Designing a minibinder against a DUF721 domain-containing protein

The target was a DUF721 domain-containing protein from Gammaproteobacteria.

Target sequence: MPSPKPKNIDNLSVNAEGSLKYIFDNLSKIRQLDHIVKEKLHTNLGQHCRVINFRDNIIVIAAESSSWATRLKFESSELLSNLRSDGFPSLVSIKIVVSETSNNSKT

Starting binder sequence: SSIEEEREEFYEMLRERREKMEALREELIERIEEAEEEGDPDAEKLKELLEKVETLIKDLEALRQYVEENKDDPDFPEILKNVQEDFLDRLQQ

The predicted pose of the binder on its target:
Amino acid sequence: MPSPKPKNIDNLSVNAEGSLKYIFDNLSKIRQLDHIVKEKLHTNLGQHCRVINFRDNIIVIAAESSSWATRLKFESSELLSNLRSDGFPSLVSIKIVVSETSNNSKT
Amino acid sequence: SSIEEEREEFYEMLRERREKMEALREELIERIEEAEEEGDPDAEKLKELLEKVETLIKDLEALRQYVEENKDDPDFPEILKNVQEDFLDRLQQ
Repeated sequence: MPSPKPKNIDNLSVNAEGSLKYIFDNLSKIRQLDHIVKEKLHTNLGQHCRVINFRDNIIVIAAESSSWATRLKFESSELLSNLRSDGFPSLVSIKIVVSETSNNSKT
Repeated sequence: SSIEEEREEFYEMLRERREKMEALREELIERIEEAEEEGDPDAEKLKELLEKVETLIKDLEALRQYVEENKDDPDFPEILKNVQEDFLDRLQQ
């Protein structure tokens, strides 16, 4: 049996407002930021960091170890300034987390 | 295996939403036909809603495909967490 017809258009509109474009836009922005961050950081450091989230104008960067996180913290003020100048003027901060990659090939 | 269970739970959420939207799509098509026969000016608003529903159906499938394509990425737990949080935040609005 089909469901009862919706009772009004406004109720239908609320149900349809679930477009997921914002999720894909955010995923694309995360990848864009990862690329730009790797360009702005010294090459050795950038290879051991990755942008993993972007919410509320806060960039979350995972470093492969606490040593790499400490190095990234040292450069984070300059990185934030560079990112603000290069298309992200509303950035609030950079949050750094340690997230060890489970890859066998770590050095 | 815990991450595999989380992934499958997310797929079930996407499927349930897609099935609801497929049903709404069928209902909107019927309502649009009725509105056009009656000369009801709401027909245009219903067509706009149908377009949004069809976009959401496409987006749900695309999101499932994106998650599946990235399931072997070393960062997959964080990828899944990010898209799950965004998806759930949207539903609560």

All structures and binding outcomes described here were computed, not measured.

Mutant 1. Of the starting binder and its Asp42Leu + Phe87Ile mutant, the starting binder was predicted to bind better. Its Asp42, in helix 2, had rested against target Ile9, and Phe87, in helix 3, against target Leu20 and Ile23. The mutant could not be placed reliably on the target, so its contacts offered no explanation.

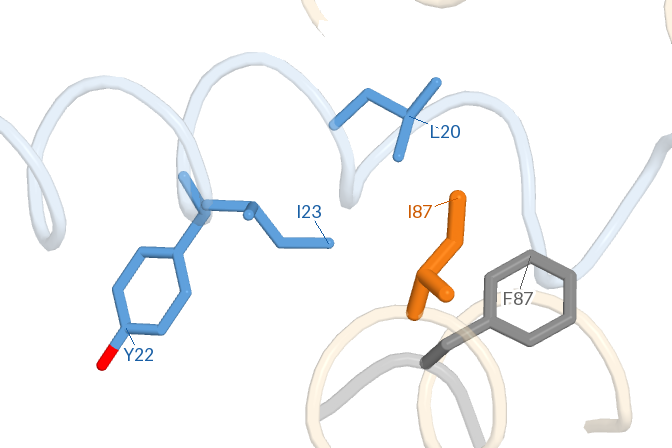
Phe87Ile near target Leu20, Tyr22 and Ile23, with the old side chain gray, the new one orange and target residues blue. Each close-up shows one of several predicted models, with close polar atoms joined by dashes; the discussion ignores those that don't recur across predictions.

Mutant 2. Grafting Lys45Met + Pro74His onto the starting binder loosened its predicted grip. Lys45, in helix 2, had leaned on target Ile9, while Pro74, in the loop before helix 3, only grazed target Thr101. The modelled binding position was again uncertain, and neither substitution could be singled out.

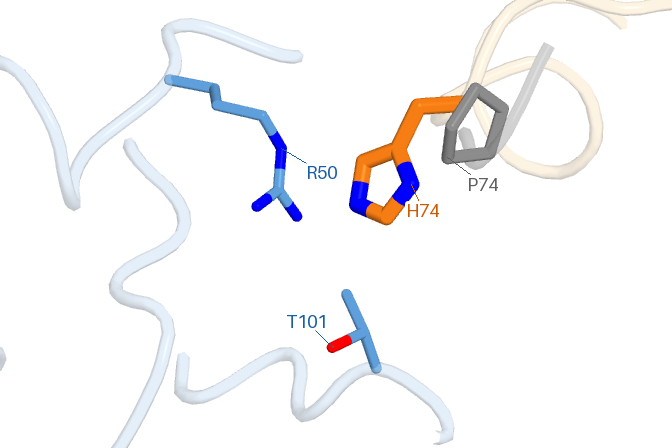
Pro74His near target Arg50 and Thr101.

Mutant 3. Once Met21Phe was made in helix 1, the predicted interaction was undermined. Met21 had only brushed target Asn15, and the mutant gave no dependable arrangement. A rigid ring may have fitted less well than flexible methionine.

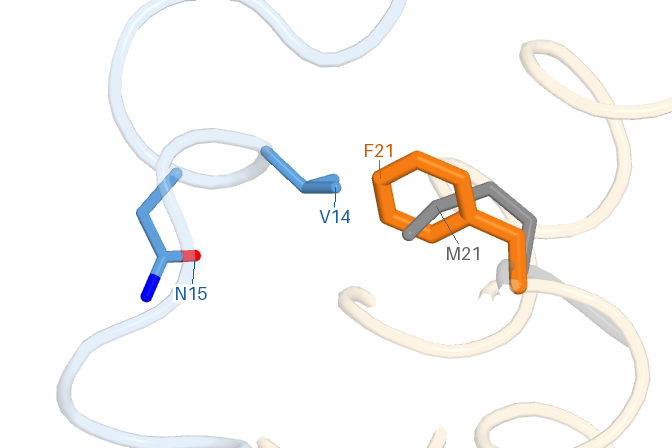
Met21Phe near target Val14 and Asn15.

Mutant 4. The Asp42Glu mutant was modelled as roughly equivalent to the starting binder, which was kept. The longer side chain retained its charge but only skimmed target Ile9, suggesting that this contact contributed little.

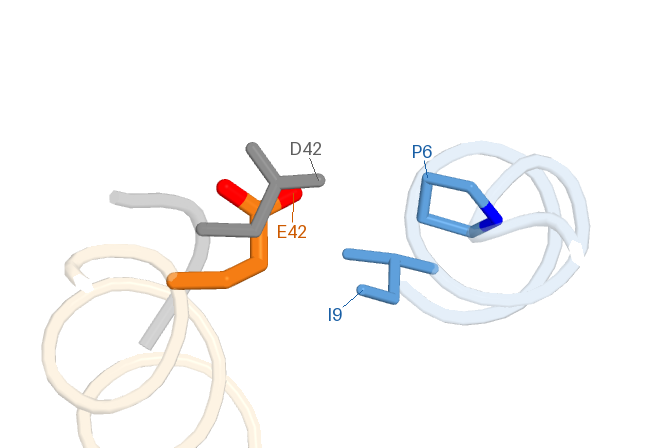
Asp42Glu near target Pro6 and Ile9.

Mutant 5. With Asp75Tyr, predicted affinity rose sharply. The loop aspartate had formed a salt bridge with target Arg50. Tyrosine instead lay against target Arg50, Ile52, Ala62 and Ser99, and the backbone of binder Pro74 gained a hydrogen bond to target Thr101. A broad ring covering this partly nonpolar patch on the target's strands was probably worth more than the ion pair. This mutant became the best design so far.

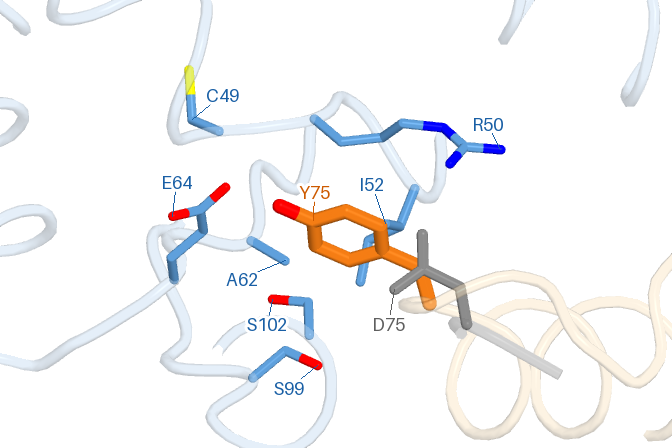
Asp75Tyr near target Arg50, Ile52, Ala62 and Ser99.

Mutant 6. Between Glu78Tyr + Arg90Gln and the best design so far, neither was the clearly better predicted binder. In helix 3, Tyr78 kept the contact with target Ile52, packed on target Val97 and Ser99, and traded a hydrogen bond to Ser99 for one to the backbone of target Val98. Gln90 touched target Gly18, whereas arginine had lain against target Tyr22. Elsewhere, binder Arg17 gained a hydrogen bond to the target backbone and binder Asp59 lost one. Gains and losses may have cancelled, and the pair was not kept.

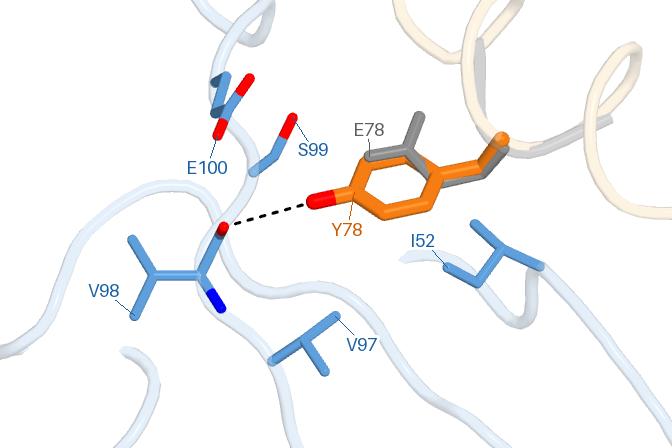
Glu78Tyr near target Ile52, Val97, Val98 and Ser99.

Mutant 7. Adding Leu56His + Leu60Phe to the best design so far weakened its computed hold. Both helix 2 leucines had packed on target Leu20. Phe60 still did, but His56 instead hydrogen-bonded to the backbone of target Gly18. Among other shifts, binder Asp59 lost its hydrogen bond to the backbone of target Leu20. Aliphatic side chains seemed to suit this hydrophobic spot, though either substitution could have caused the decline.

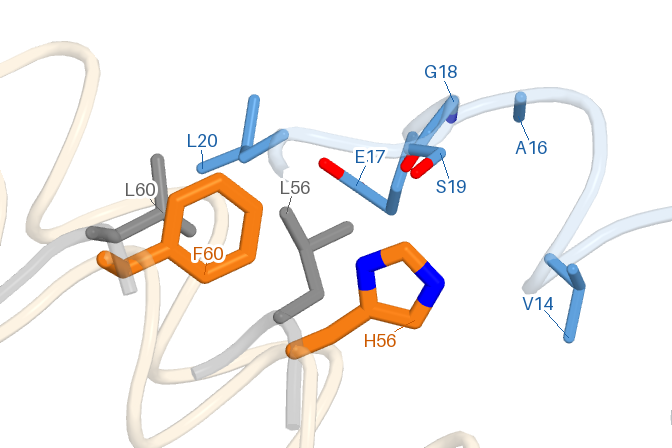
Leu56His + Leu60Phe near target Gly18, Ser19 and Leu20.

Mutant 8. After Ile79Gly, the modelled interaction was weaker. Ile79, in helix 3, had made only glancing contact with target Arg50, and glycine made no lasting contact. So small a loss hardly explained the result. Glycine favors helices poorly and removes side-chain packing, so the binder's own fold may have suffered.

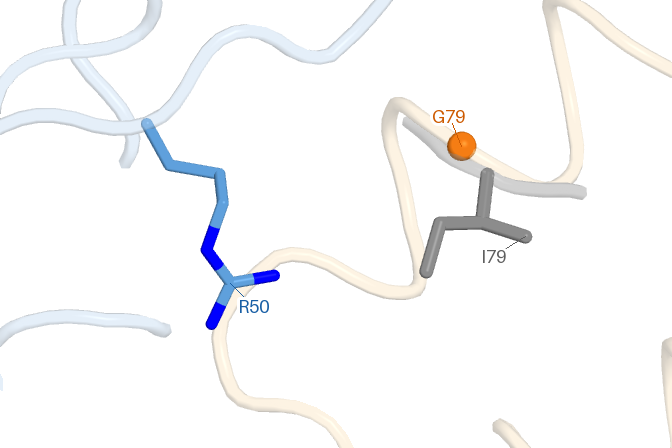
Ile79Gly near target Arg50.

Mutant 9. The Arg17His + Tyr75Asn mutant was predicted to be a severely compromised binder. In helix 1, histidine gave up a faint contact with target Asn15. Asn75 touched target Ile52 and hydrogen-bonded to target Ser99, but no longer covered target Arg50 or Ala62, and binder Pro74 lost its bond to target Thr101. Given mutant 5, removing the ring was the likelier cause, although His17 was never tested alone.

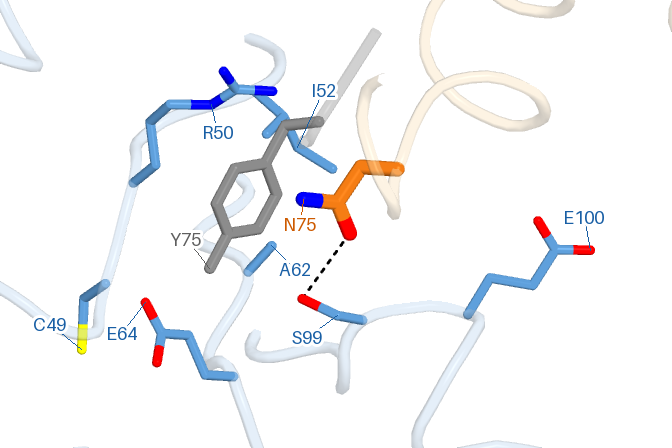
Tyr75Asn near target Arg50, Ile52, Ala62 and Ser99.

Mutant 10. For Asp42Pro + Phe87Ile, computed affinity fell. Neither residue at position 42 held a stable target contact in this comparison. Ile87 touched target Leu20 and Ile23, where phenylalanine had touched Leu20, but binder Leu63 lost its contact with Ile23. Proline may have disturbed helix 2, or isoleucine may have filled the space less well. Phe87Ile had also appeared in mutant 1, again with a partner, so its own effect remained unresolved.

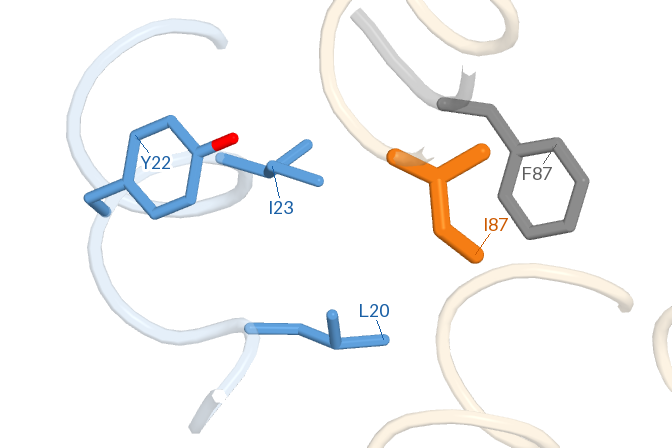
Phe87Ile near target Leu20, Tyr22 and Ile23.

Mutant 11. Comparing Lys52Arg with the best design so far, the prediction favored neither. Lysine, in helix 2, had just reached target Ala16. Arginine hydrogen-bonded to target Ser13, and binder Tyr75 added a contact with target Cys49. An exposed hydrogen bond competes with water, which may explain why it brought no clear gain. Lysine was retained.

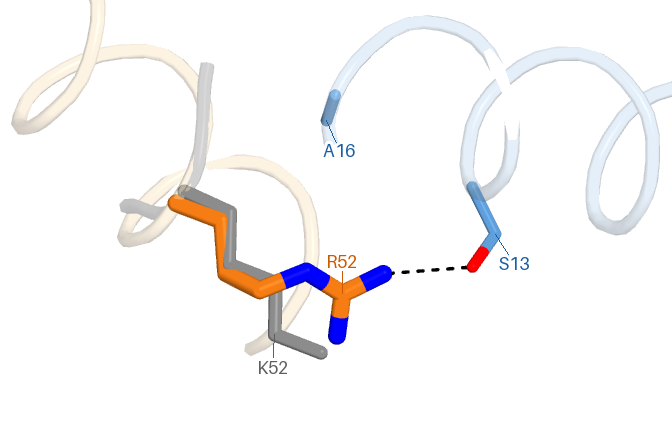
Lys52Arg near target Ser13 and Ala16.

Mutant 12. Introducing Ala62Asp + Asn82Asp into the binder loosened its expected grip. Asp62, in helix 2, still met target Phe24, while Asp82, in helix 3, added a hydrogen bond to its existing contact with target Asn53. However, binder Tyr75 lost target Ile52, and binder Pro74 lost its bond to target Thr101. Placing a charge against a nonpolar ring and disturbing the loop were both plausible costs.

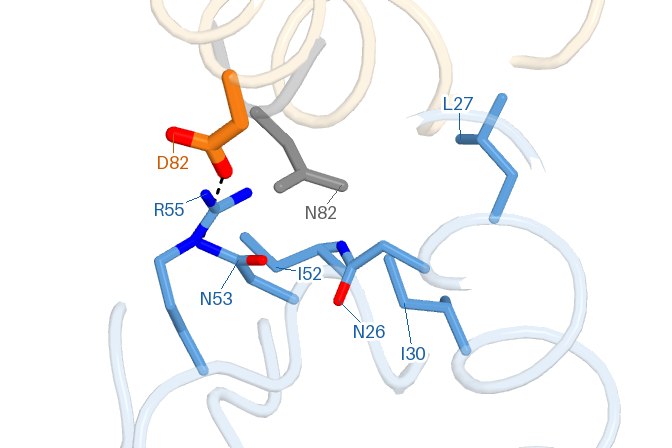
Asn82Asp near target Ile52, Asn53 and Arg55.

Mutant 13. With Glu27Asn in place, the predicted interaction was essentially preserved. This helix 1 glutamate had only grazed target Lys7 and Leu12, and asparagine made no persistent contact. The position appeared peripheral, and the substitution was not carried forward.

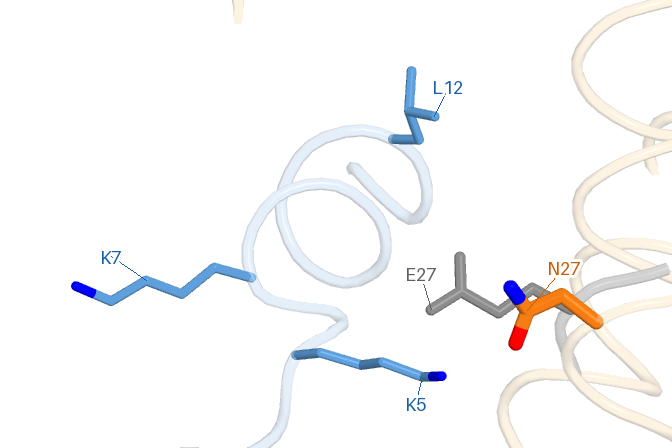
Glu27Asn near target Lys7 and Leu12.

Mutant 14. The Glu85Tyr + Asp86Asn mutant behaved in the model as an improved binder. Both helix 3 acids had formed salt bridges with target Arg55. Now Tyr85 packed against that arginine and Asn86 hydrogen-bonded to it. The backbone at position 86 kept its bond to target Tyr22, though the contact with target Ile23 lapsed, and binder Tyr75 gained target Cys49. A ring and a neutral amide may have suited arginine while costing less to strip of water than two acids. Credit belonged to the pair, and this mutant became the best design so far.

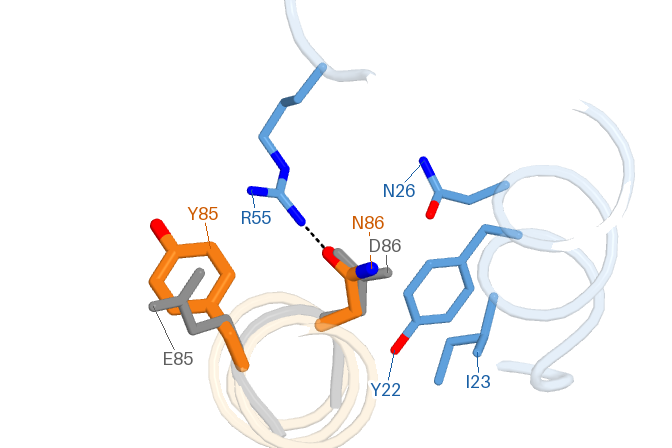
Glu85Tyr + Asp86Asn near target Tyr22, Ile23 and Arg55.

Mutant 15. With Arg17Thr + Arg90Lys, predicted affinity went down. Threonine lost the hydrogen bond from binder Arg17 to the backbone of target Asn15. Lys90 only brushed target Tyr22, on which arginine had packed, along with target Glu17 and Ser19. Binder Leu24, Tyr75 and Glu78 also lost contacts. Arginine's reach and flat tip may have helped at either site, and the substitutions were not separated.

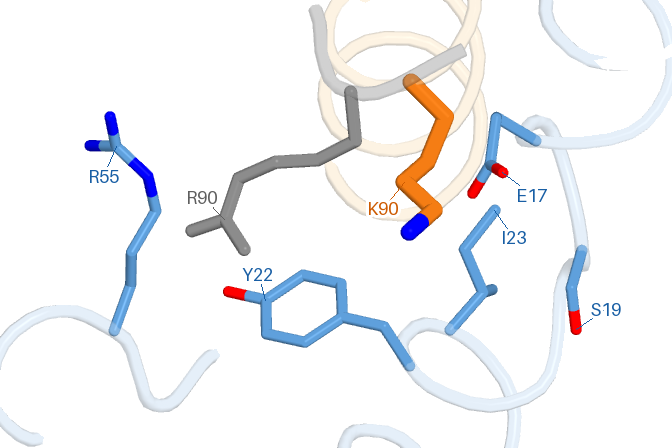
Arg90Lys near target Glu17, Ser19 and Tyr22.

Mutant 16. When Met21Phe was tried again, now against the best design so far, the methionine version was the better predicted binder. Met21 had packed on target Ala16, but phenylalanine found no stable partner. Binder Arg17, Leu24 and Asp42 also lost their contacts with target Asn15, Ala16 and Ile9, respectively. In agreement with mutant 3, the ring seemed to fit poorly beside the target's N-terminal segment.

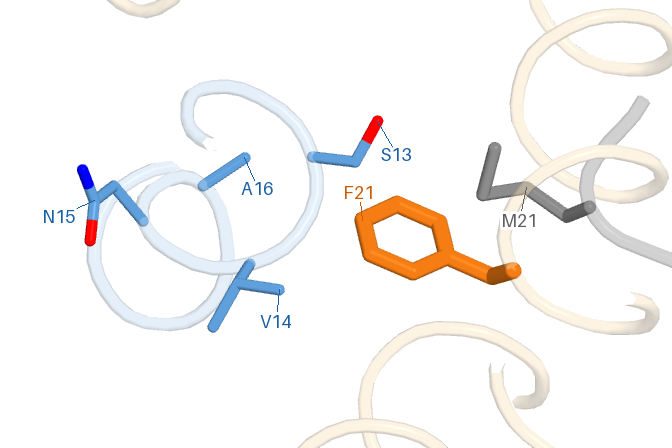
Met21Phe near target Asn15 and Ala16.

Mutant 17. Grafting Asp59Met onto helix 2 of the best design so far reduced its predicted hold. Aspartate had packed on target Leu20 and Phe24 and hydrogen-bonded to the Leu20 backbone. Methionine kept the packing and added target Lys21, but lost the hydrogen bond. The binder shifted, gaining contacts through Leu56, exchanging one at Leu24 and losing those of Arg17 and Asp42. The aspartate's bond may have helped position the helix, although mutant 6 had lost it without a net penalty.

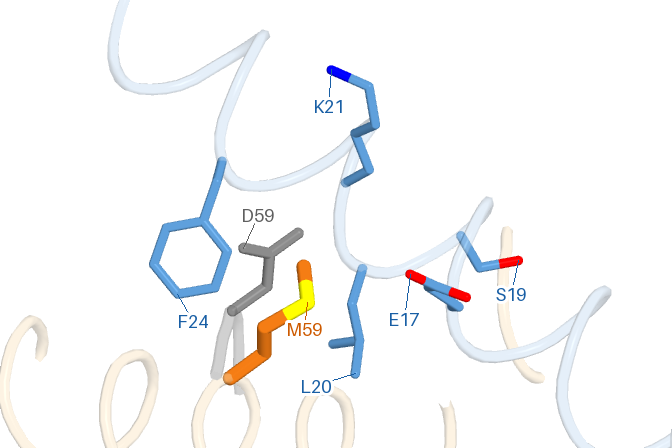
Asp59Met near target Leu20, Lys21 and Phe24.

The best design overall was mutant 14, carrying Asp75Tyr + Glu85Tyr + Asp86Asn. It was predicted to bind far better than the starting binder, with a confidently modelled interface.

Final binder sequence: SSIEEEREEFYEMLRERREKMEALREELIERIEEAEEEGDPDAEKLKELLEKVETLIKDLEALRQYVEENKDDPYFPEILKNVQYNFLDRLQQ

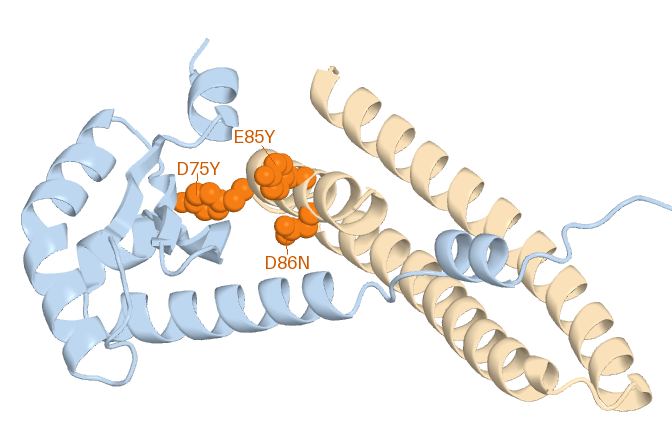
The final complex, with the target pale blue, the binder pale orange and side chains that differ from the start as orange spheres.

The predictions favored a nonpolar center, with binder Leu56, Leu60, Ala62, Leu63 and Phe87 over target Leu20, Ile23 and Phe24, and Asp59 bonding to the target backbone. The clearest preference was for tyrosine at binder position 75, covering target Arg50, Ile52, Ala62 and Ser99. At target Arg55, binder Tyr85 and Asn86 together outdid two acids. Flexible Met21 suited target Ala16, and keeping binder Arg17 and Arg90 was favored over replacing both.

The predictions argued against phenylalanine at binder position 21, methionine at 59 and glycine at 79. Less certainly, because they came in pairs, they disfavored rings at 56 and 60, acids at 62 and 82, a small polar residue at 75, proline at 42 and isoleucine at 87. Conservative substitutions at 27, 42 and 52 made little difference.